Researcher: Which surface of the target, a GIY-YIG domain-containing protein, does this 86-residue minibinder cover?

Target: MAVKFYYVYILFSLKDRKLYIGYTENLAARLNEHCHGKVRATKTRLPLILIHYEAFTDKKDAKSREKFLKSGFGRSQLKKALQHKLRSLKYGFL

Starting binder: SEEEIDEFVNALFQEIDQEGISKFEAIIDHKDENGKDREVKFEQVLENGTKKEAKEKFREKLEELVDSGKVALENIGRVTLVIRYN

Modelled complex:
């Protein structure tokens, strides 16, 4: 049985200390694109690190999750959920 | 089966290529035998861990959950991984 995941991922920019929310079916390839400055939305925000990802077994669930996290309510919830992780990252780099 | 667990874990971890992992936190969202939504959370401190070490620790925990009957792979809807680096 082949396992297929649908990913919603969160990158943290070490440059601007803000998040980027993305969707992909091939996370390794997509992260490589980010890392090499091939993604217009993030190329000026390098370096980026992967701090969180959610692997779904249903594509519609992943798409719904991405849409929610990009909404105002979803972004606010995410920032609250990650504030301790973000403090840790700031502590380790400041 | 062990093969199914290996495929699941390999697919889940294929995307991590960074070293120096201090800790990961995992949340498995699944349906129990009655079809009710359940959540299993765990974390693993690695200090200065590799991708391979993180993957093996996750596999061991997942295998334990499957072997005990607490989780069935086919009933997992989402795995959340939060990665902390040194």
């Amino acid at each position: 049985m082949a396992v297929k995941f649908y990913y919603v991922y969160i990158l943290f920019s070490l440059k601007d200390r803000k998040l980027y929310i993305g969707y992909t079916e091939n996370l390794a390839a997509r992260l490589n694109e980010h890392c090499h400055g091939k993604v217009r939305a993030t190329k000026t925000r390098l370096p980026l690190i992967l701090i969180h990802y959610e692997a779904f077994t249903d594509k519609k669930d992943a798409k719904s999750r991405e849409k929610f996290l990009k909404s105002g309510f979803g972004r606010s919830q995410l920032k609250k959920a990650l504030q301790h992780k973000l403090r840790s990252l700031k502590y380790g780099f400041l | 089966s062990e093969e199914e667990i290996d495929e699941f874990v390999n697919a889940l971890f294929q995307e991590i290529d960074q070293e120096g992992i201090s800790k990961f936190e995992a949340i498995i969202d699944h349906k129990d035998e009655n079809g009710k939504d359940r959540e299993v959370k765990f974390e693993q401190v690695l200090e200065n861990g590799t991708k391979k070490e993180a993957k093996e620790k996750f596999r061991e925990k997942l295998e334990e959950l499957v072997d005990s009957g607490k989780v069935a792979l086919e009933n997992i809807g989402r795995v959340t991984l939060v990665i902390r680096y040194n």

Modeller: It covers an exposed strand edge and its surroundings. The binder's third strand pairs with the target backbone from Ile51 to Thr57, while its first helix rests against target Val3, Phe5 and Tyr7. All structures and binding effects here are computed, not measured.

Researcher: What does p.Ile76Met do, in the loop before the binder's third strand?

Modeller: It scores below the starting design. The backbone of binder Ile76 hydrogen-bonds to target Thr57, but the variant cannot be placed reliably, so its contacts are unknown. A branched side chain may steady this loop better than flexible methionine.

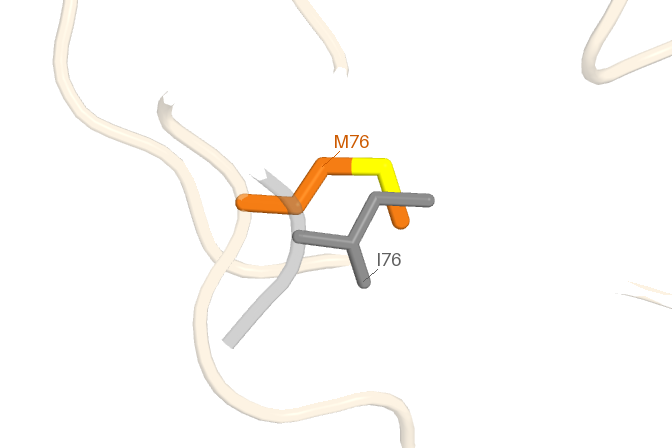
The p.Ile76Met site, with the old side chain gray and the new one orange; target residues, blue in close-ups, are too distant to appear here. Here and below, any dashes link polar atoms that lie close in one sampled model; only those that persist from model to model count as bonds in the text.

Researcher: And p.Arg78Ile, within that strand?

Modeller: Predicted binding is far weaker. Binder Arg78 lies against target Glu54 and Phe56 and forms a salt bridge with Glu54, although the like-charged target Arg65 is nearby. The variant has no dependable pose. Isoleucine cannot supply the salt bridge, which may matter more than relieving any repulsion.

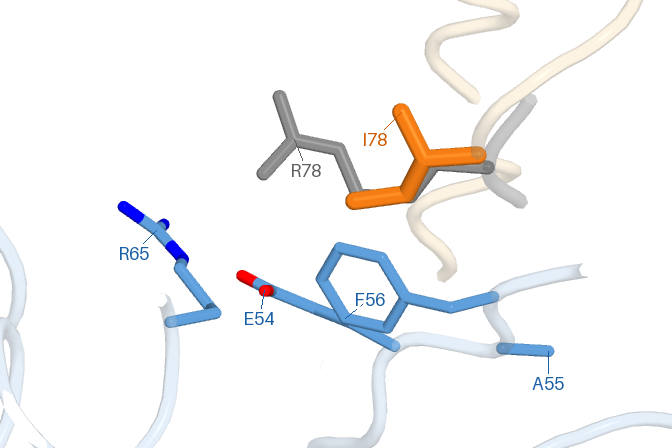
Binder p.Arg78Ile with target Glu54, Ala55, Phe56 and Arg65.

Researcher: How does p.Leu12Val fare in the first helix?

Modeller: It is a much poorer predicted binder than the start. Binder Leu12 hydrogen-bonds through its backbone to target Tyr53, while the variant's placement is uncertain. Valine has the same backbone, so I suspect its shorter reach or lower preference for helices.

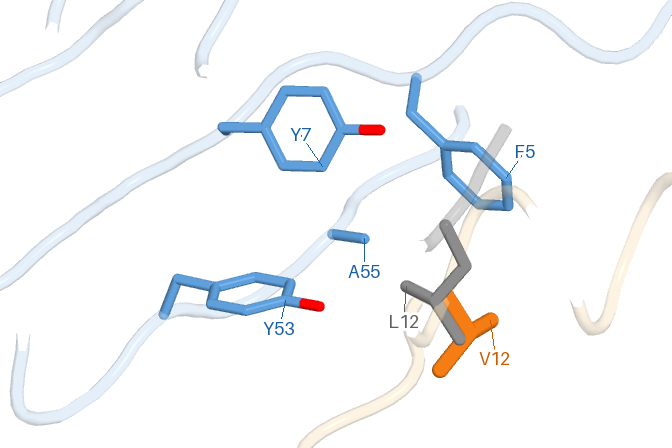
Binder p.Leu12Val with target Phe5, Tyr7, Tyr53 and Ala55.

Researcher: What about p.Leu12Lys at the same position?

Modeller: It also scores far below the start, and no trustworthy pose shows whether the bond to target Tyr53 survives. Lysine suits helices but brings a charge into largely aromatic surroundings. Together, the two variants suggest that this site needs leucine's nonpolar shape.

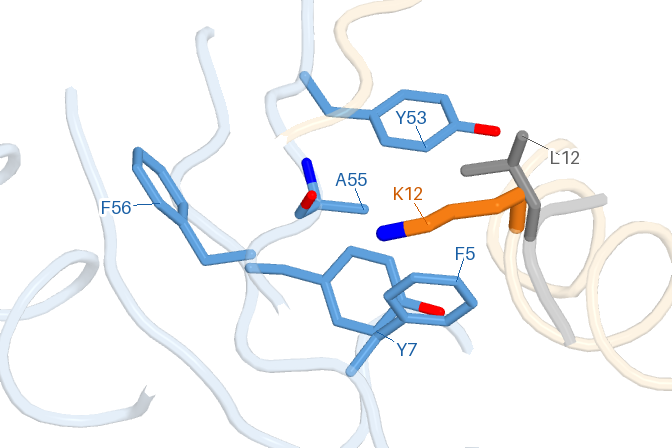
Binder p.Leu12Lys laid onto the earlier design's pose, with target Phe5, Tyr7, Tyr53, Ala55 and Phe56.

Researcher: What happens with p.Phe8Leu/p.Arg78His, changing helix and strand together?

Modeller: The pair underperforms the start in silico. Originally, binder Phe8 rests on target Phe5 and binder Arg78 pairs with target Glu54; the new contacts are unresolved. Leucine removes an aromatic ring, and histidine is shorter than arginine and mostly neutral. Either could be responsible.

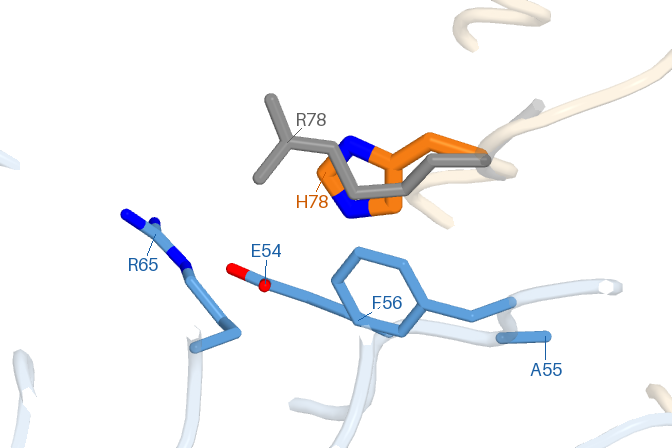
Binder p.Arg78His with target Glu54, Ala55, Phe56 and Arg65.

Researcher: And p.Arg78Tyr/p.Tyr85Asp, at opposite ends of the third strand?

Modeller: The modelled interface deteriorates sharply, leaving no reliable arrangement. Tyrosine cannot replace the salt bridge to target Glu54, and aspartate may be too short to keep binder Tyr85's hydrogen bond to the backbone of target Leu50. Their shares of the loss cannot be separated.

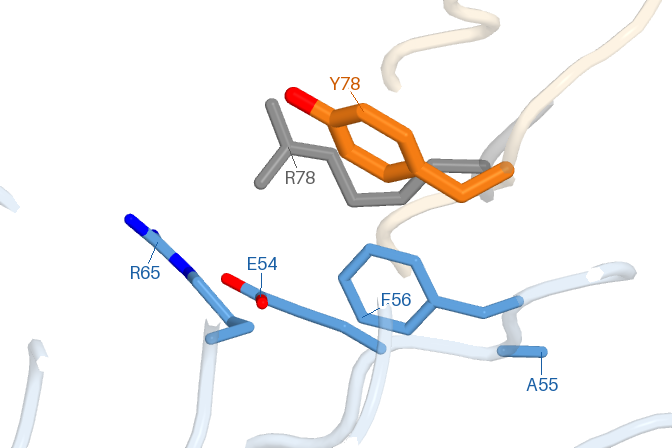
Binder p.Arg78Tyr with target Glu54, Ala55, Phe56 and Arg65.

Researcher: What does p.Thr80Phe do in mid-strand?

Modeller: Predicted binding is weaker than for the start. Binder Thr80 sits against target Glu54, whereas the phenylalanine variant has no clear placement. A large nonpolar ring may be a less suitable neighbour for that acid in this design.

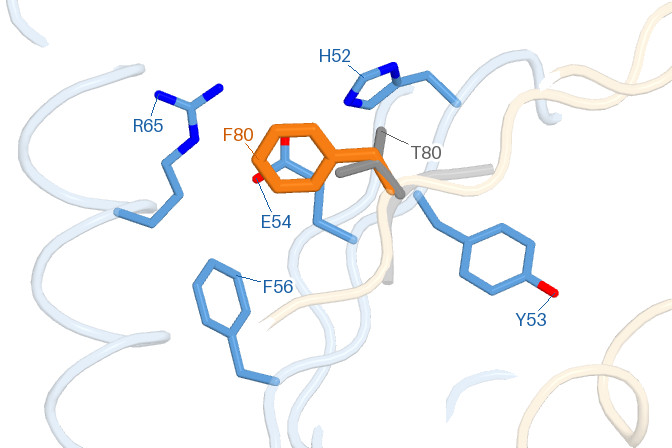
Binder p.Thr80Phe laid onto the earlier design's pose, with target His52, Tyr53, Glu54, Phe56 and Arg65.

Researcher: And p.Thr80Leu?

Modeller: It too scores below the start, with its contacts uncertain, so the ring alone is unlikely to be the problem. Both replacements lose threonine's hydroxyl beside target Glu54, along with its branching at the beta carbon, which generally favors strands.

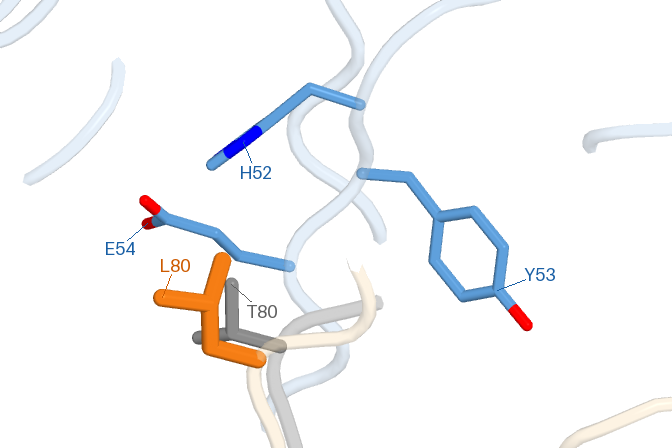
Binder p.Thr80Leu with target His52, Tyr53 and Glu54.

Researcher: Next door, how does p.Val79Asn compare?

Modeller: It is a far poorer predicted binder than the start. Binder Val79 pairs backbone to backbone with target Ala55, and the variant cannot be positioned with confidence. Asparagine is polar and less inclined to form strands, so it may unsettle that pairing.

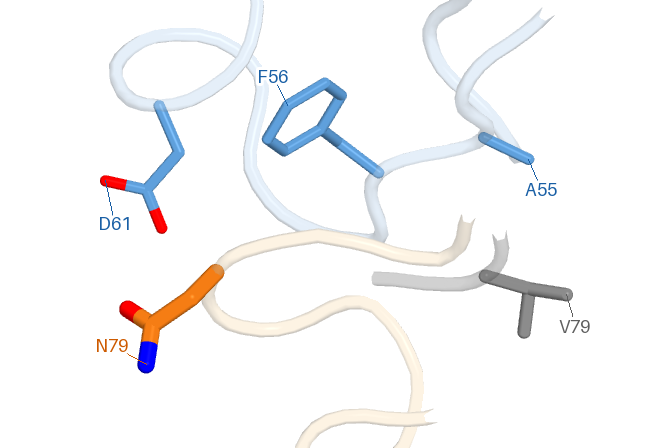
Binder p.Val79Asn laid onto the earlier design's pose, with target Ala55, Phe56 and Asp61.

Researcher: Further along the strand, what about p.Ile83Phe?

Modeller: The modelled interface improves, making this the best design so far. Binder Phe83 keeps isoleucine's backbone hydrogen bond with target Ile51 and adds packing against target Leu50 and Tyr53. The larger ring probably covers hydrophobic surface that isoleucine leaves open.

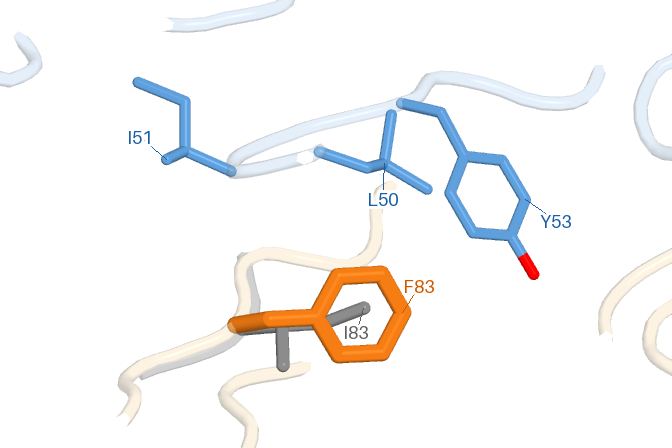
Binder p.Ile83Phe with target Leu50, Ile51 and Tyr53.

Researcher: With that carried forward, what does the adjacent p.Arg84Glu do?

Modeller: It outperforms the best design so far in silico and is kept. Both arginine and glutamate only graze target Lys85, so direct contacts do not explain the gain. Replacing a positive charge with a negative one near that lysine plausibly helps.

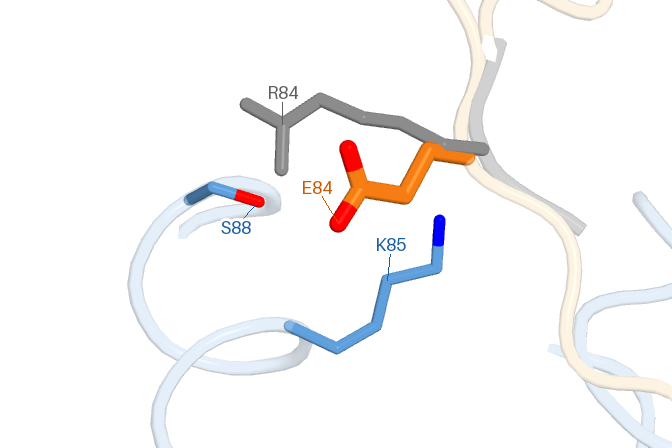
Binder p.Arg84Glu with target Lys85 and Ser88.

Researcher: And adding p.Val82Thr in the same strand?

Modeller: Predicted binding is stronger, and the mutation stays. Binder Val82 simply leans on target His52 in the preceding design; the similarly shaped threonine hydrogen-bonds to it and touches target Lys85. That polar partnership may explain the gain, though neighbours also adjust. Binder Phe83 gains packing against target Ile51 but loses a backbone hydrogen bond to target Lys85, and binder Tyr85 now meets target Leu89.

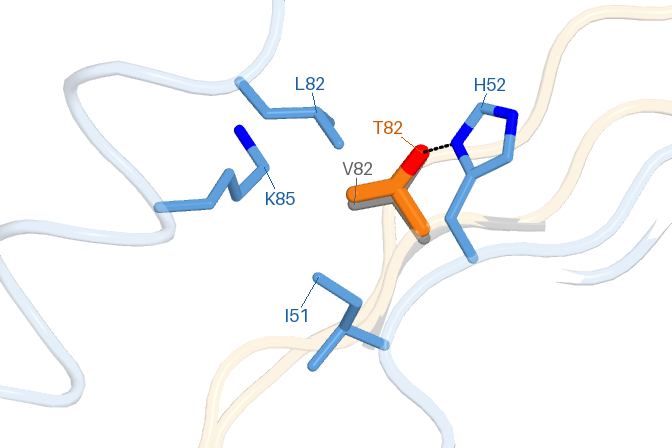
Binder p.Val82Thr with target Ile51, His52, Leu82 and Lys85.

Researcher: What about p.Gln18Phe/p.Lys51Met, in a binder loop and the second helix respectively?

Modeller: The pair scores above the best design so far, and both are carried forward. Binder Phe18 retains glutamine's contacts with target Ile49 and Leu50 and also reaches Cys35. Binder Met51 just brushes target Leu50, where lysine has no consistent target contact. Meanwhile, binder Ile76 loses its backbone bond to target Thr57. Better hydrophobic coverage is a likely reason for the gain, but neither mutation is tested alone.

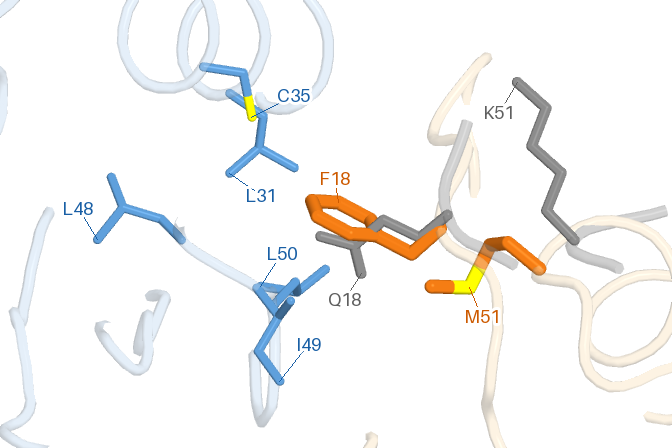
Binder p.Gln18Phe/p.Lys51Met with target Leu31, Cys35, Leu48, Ile49 and Leu50.

Researcher: How does p.Glu25Asp fare in the first strand?

Modeller: Predicted binding is essentially unchanged, so glutamate stays. Either acid forms a salt bridge with target Lys85, suggesting that this contact tolerates a shorter side chain.

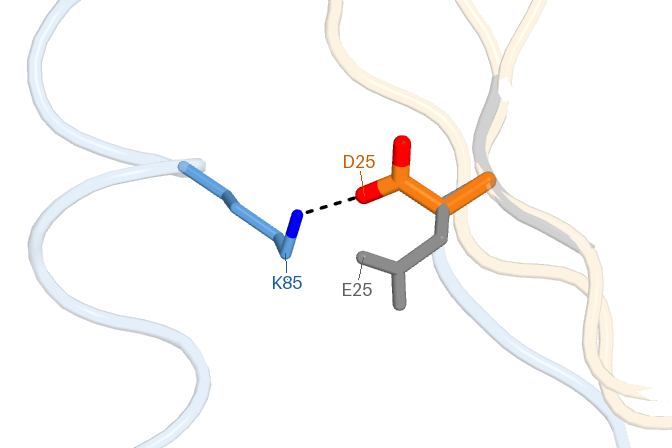
Binder p.Glu25Asp with target Lys85.

Researcher: Back in the third strand, what does p.Thr80Ile do?

Modeller: It scores about level with the best design so far and is not adopted. Isoleucine rests against target Glu54 just as threonine does, so the hydroxyl appears dispensable here.

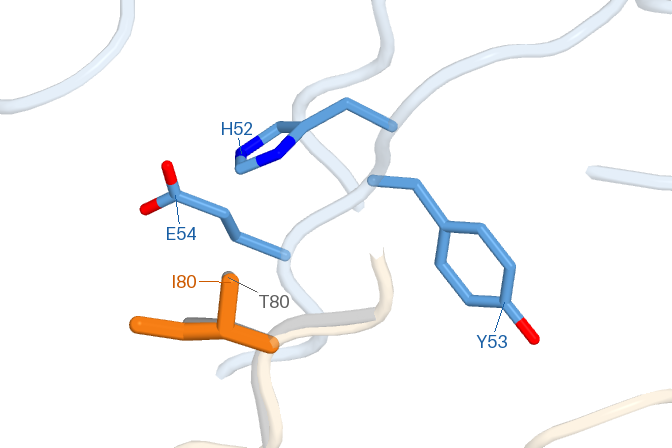
Binder p.Thr80Ile with target His52, Tyr53 and Glu54.

Researcher: And p.Thr80Lys?

Modeller: It is a comparable predicted binder, and threonine remains. Lysine lies against target Glu54 without forming a salt bridge. Binder Phe8 gains contact with target Val3, and binder Leu81 a backbone hydrogen bond to target His52, with no net benefit. Since lysine lacks beta branching, that feature cannot explain every result here. Phenylalanine and leucine enter the starting design, whereas isoleucine and lysine enter an improved one that may be more forgiving.

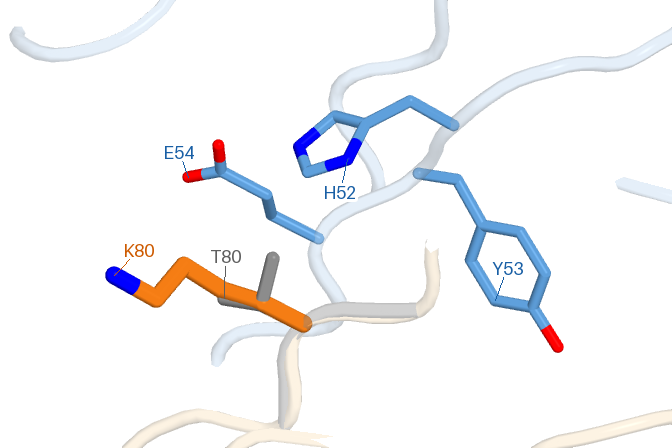
Binder p.Thr80Lys with target His52, Tyr53 and Glu54.

Researcher: Which design ranks highest overall?

Modeller: The one carrying p.Gln18Phe/p.Lys51Met/p.Val82Thr/p.Ile83Phe/p.Arg84Glu. It is a far better predicted binder than the start, and its interface is modelled with confidence.

Its sequence: SEEEIDEFVNALFQEIDFEGISKFEAIIDHKDENGKDREVKFEQVLENGTMKEAKEKFREKLEELVDSGKVALENIGRVTLTFEYN

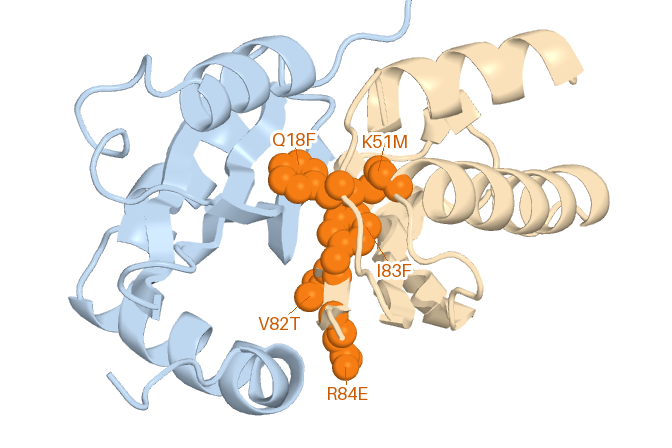
The whole final complex, with the target pale blue, the binder pale orange and side chains that differ from the start as orange spheres.

Researcher: So what does this target want from a binder?

Modeller: The predictions favor a paired strand, with binder Gly77, Val79, Leu81 and Phe83 bonded to the backbone of target Thr57, Ala55, Tyr53 and Ile51. Around target Leu50 they favor nonpolar and aromatic coverage, supplied by binder Ile16, Phe83, Tyr85 and the jointly introduced Phe18 and Met51. In the first helix, binder Phe8 and Ala11 cover target Phe5, and leucine is preferred at position 12.

The favored polar side chains match their neighbours: binder Arg78 with target Glu54, binder Thr82 with target His52, and acids at binder positions 25 and 84 near target Lys85. At binder position 80, nothing tried beats threonine. The predictions argue against methionine at binder position 76, and most strongly against valine or lysine at 12, asparagine at 79, and trading Arg78 for a nonpolar side chain such as isoleucine.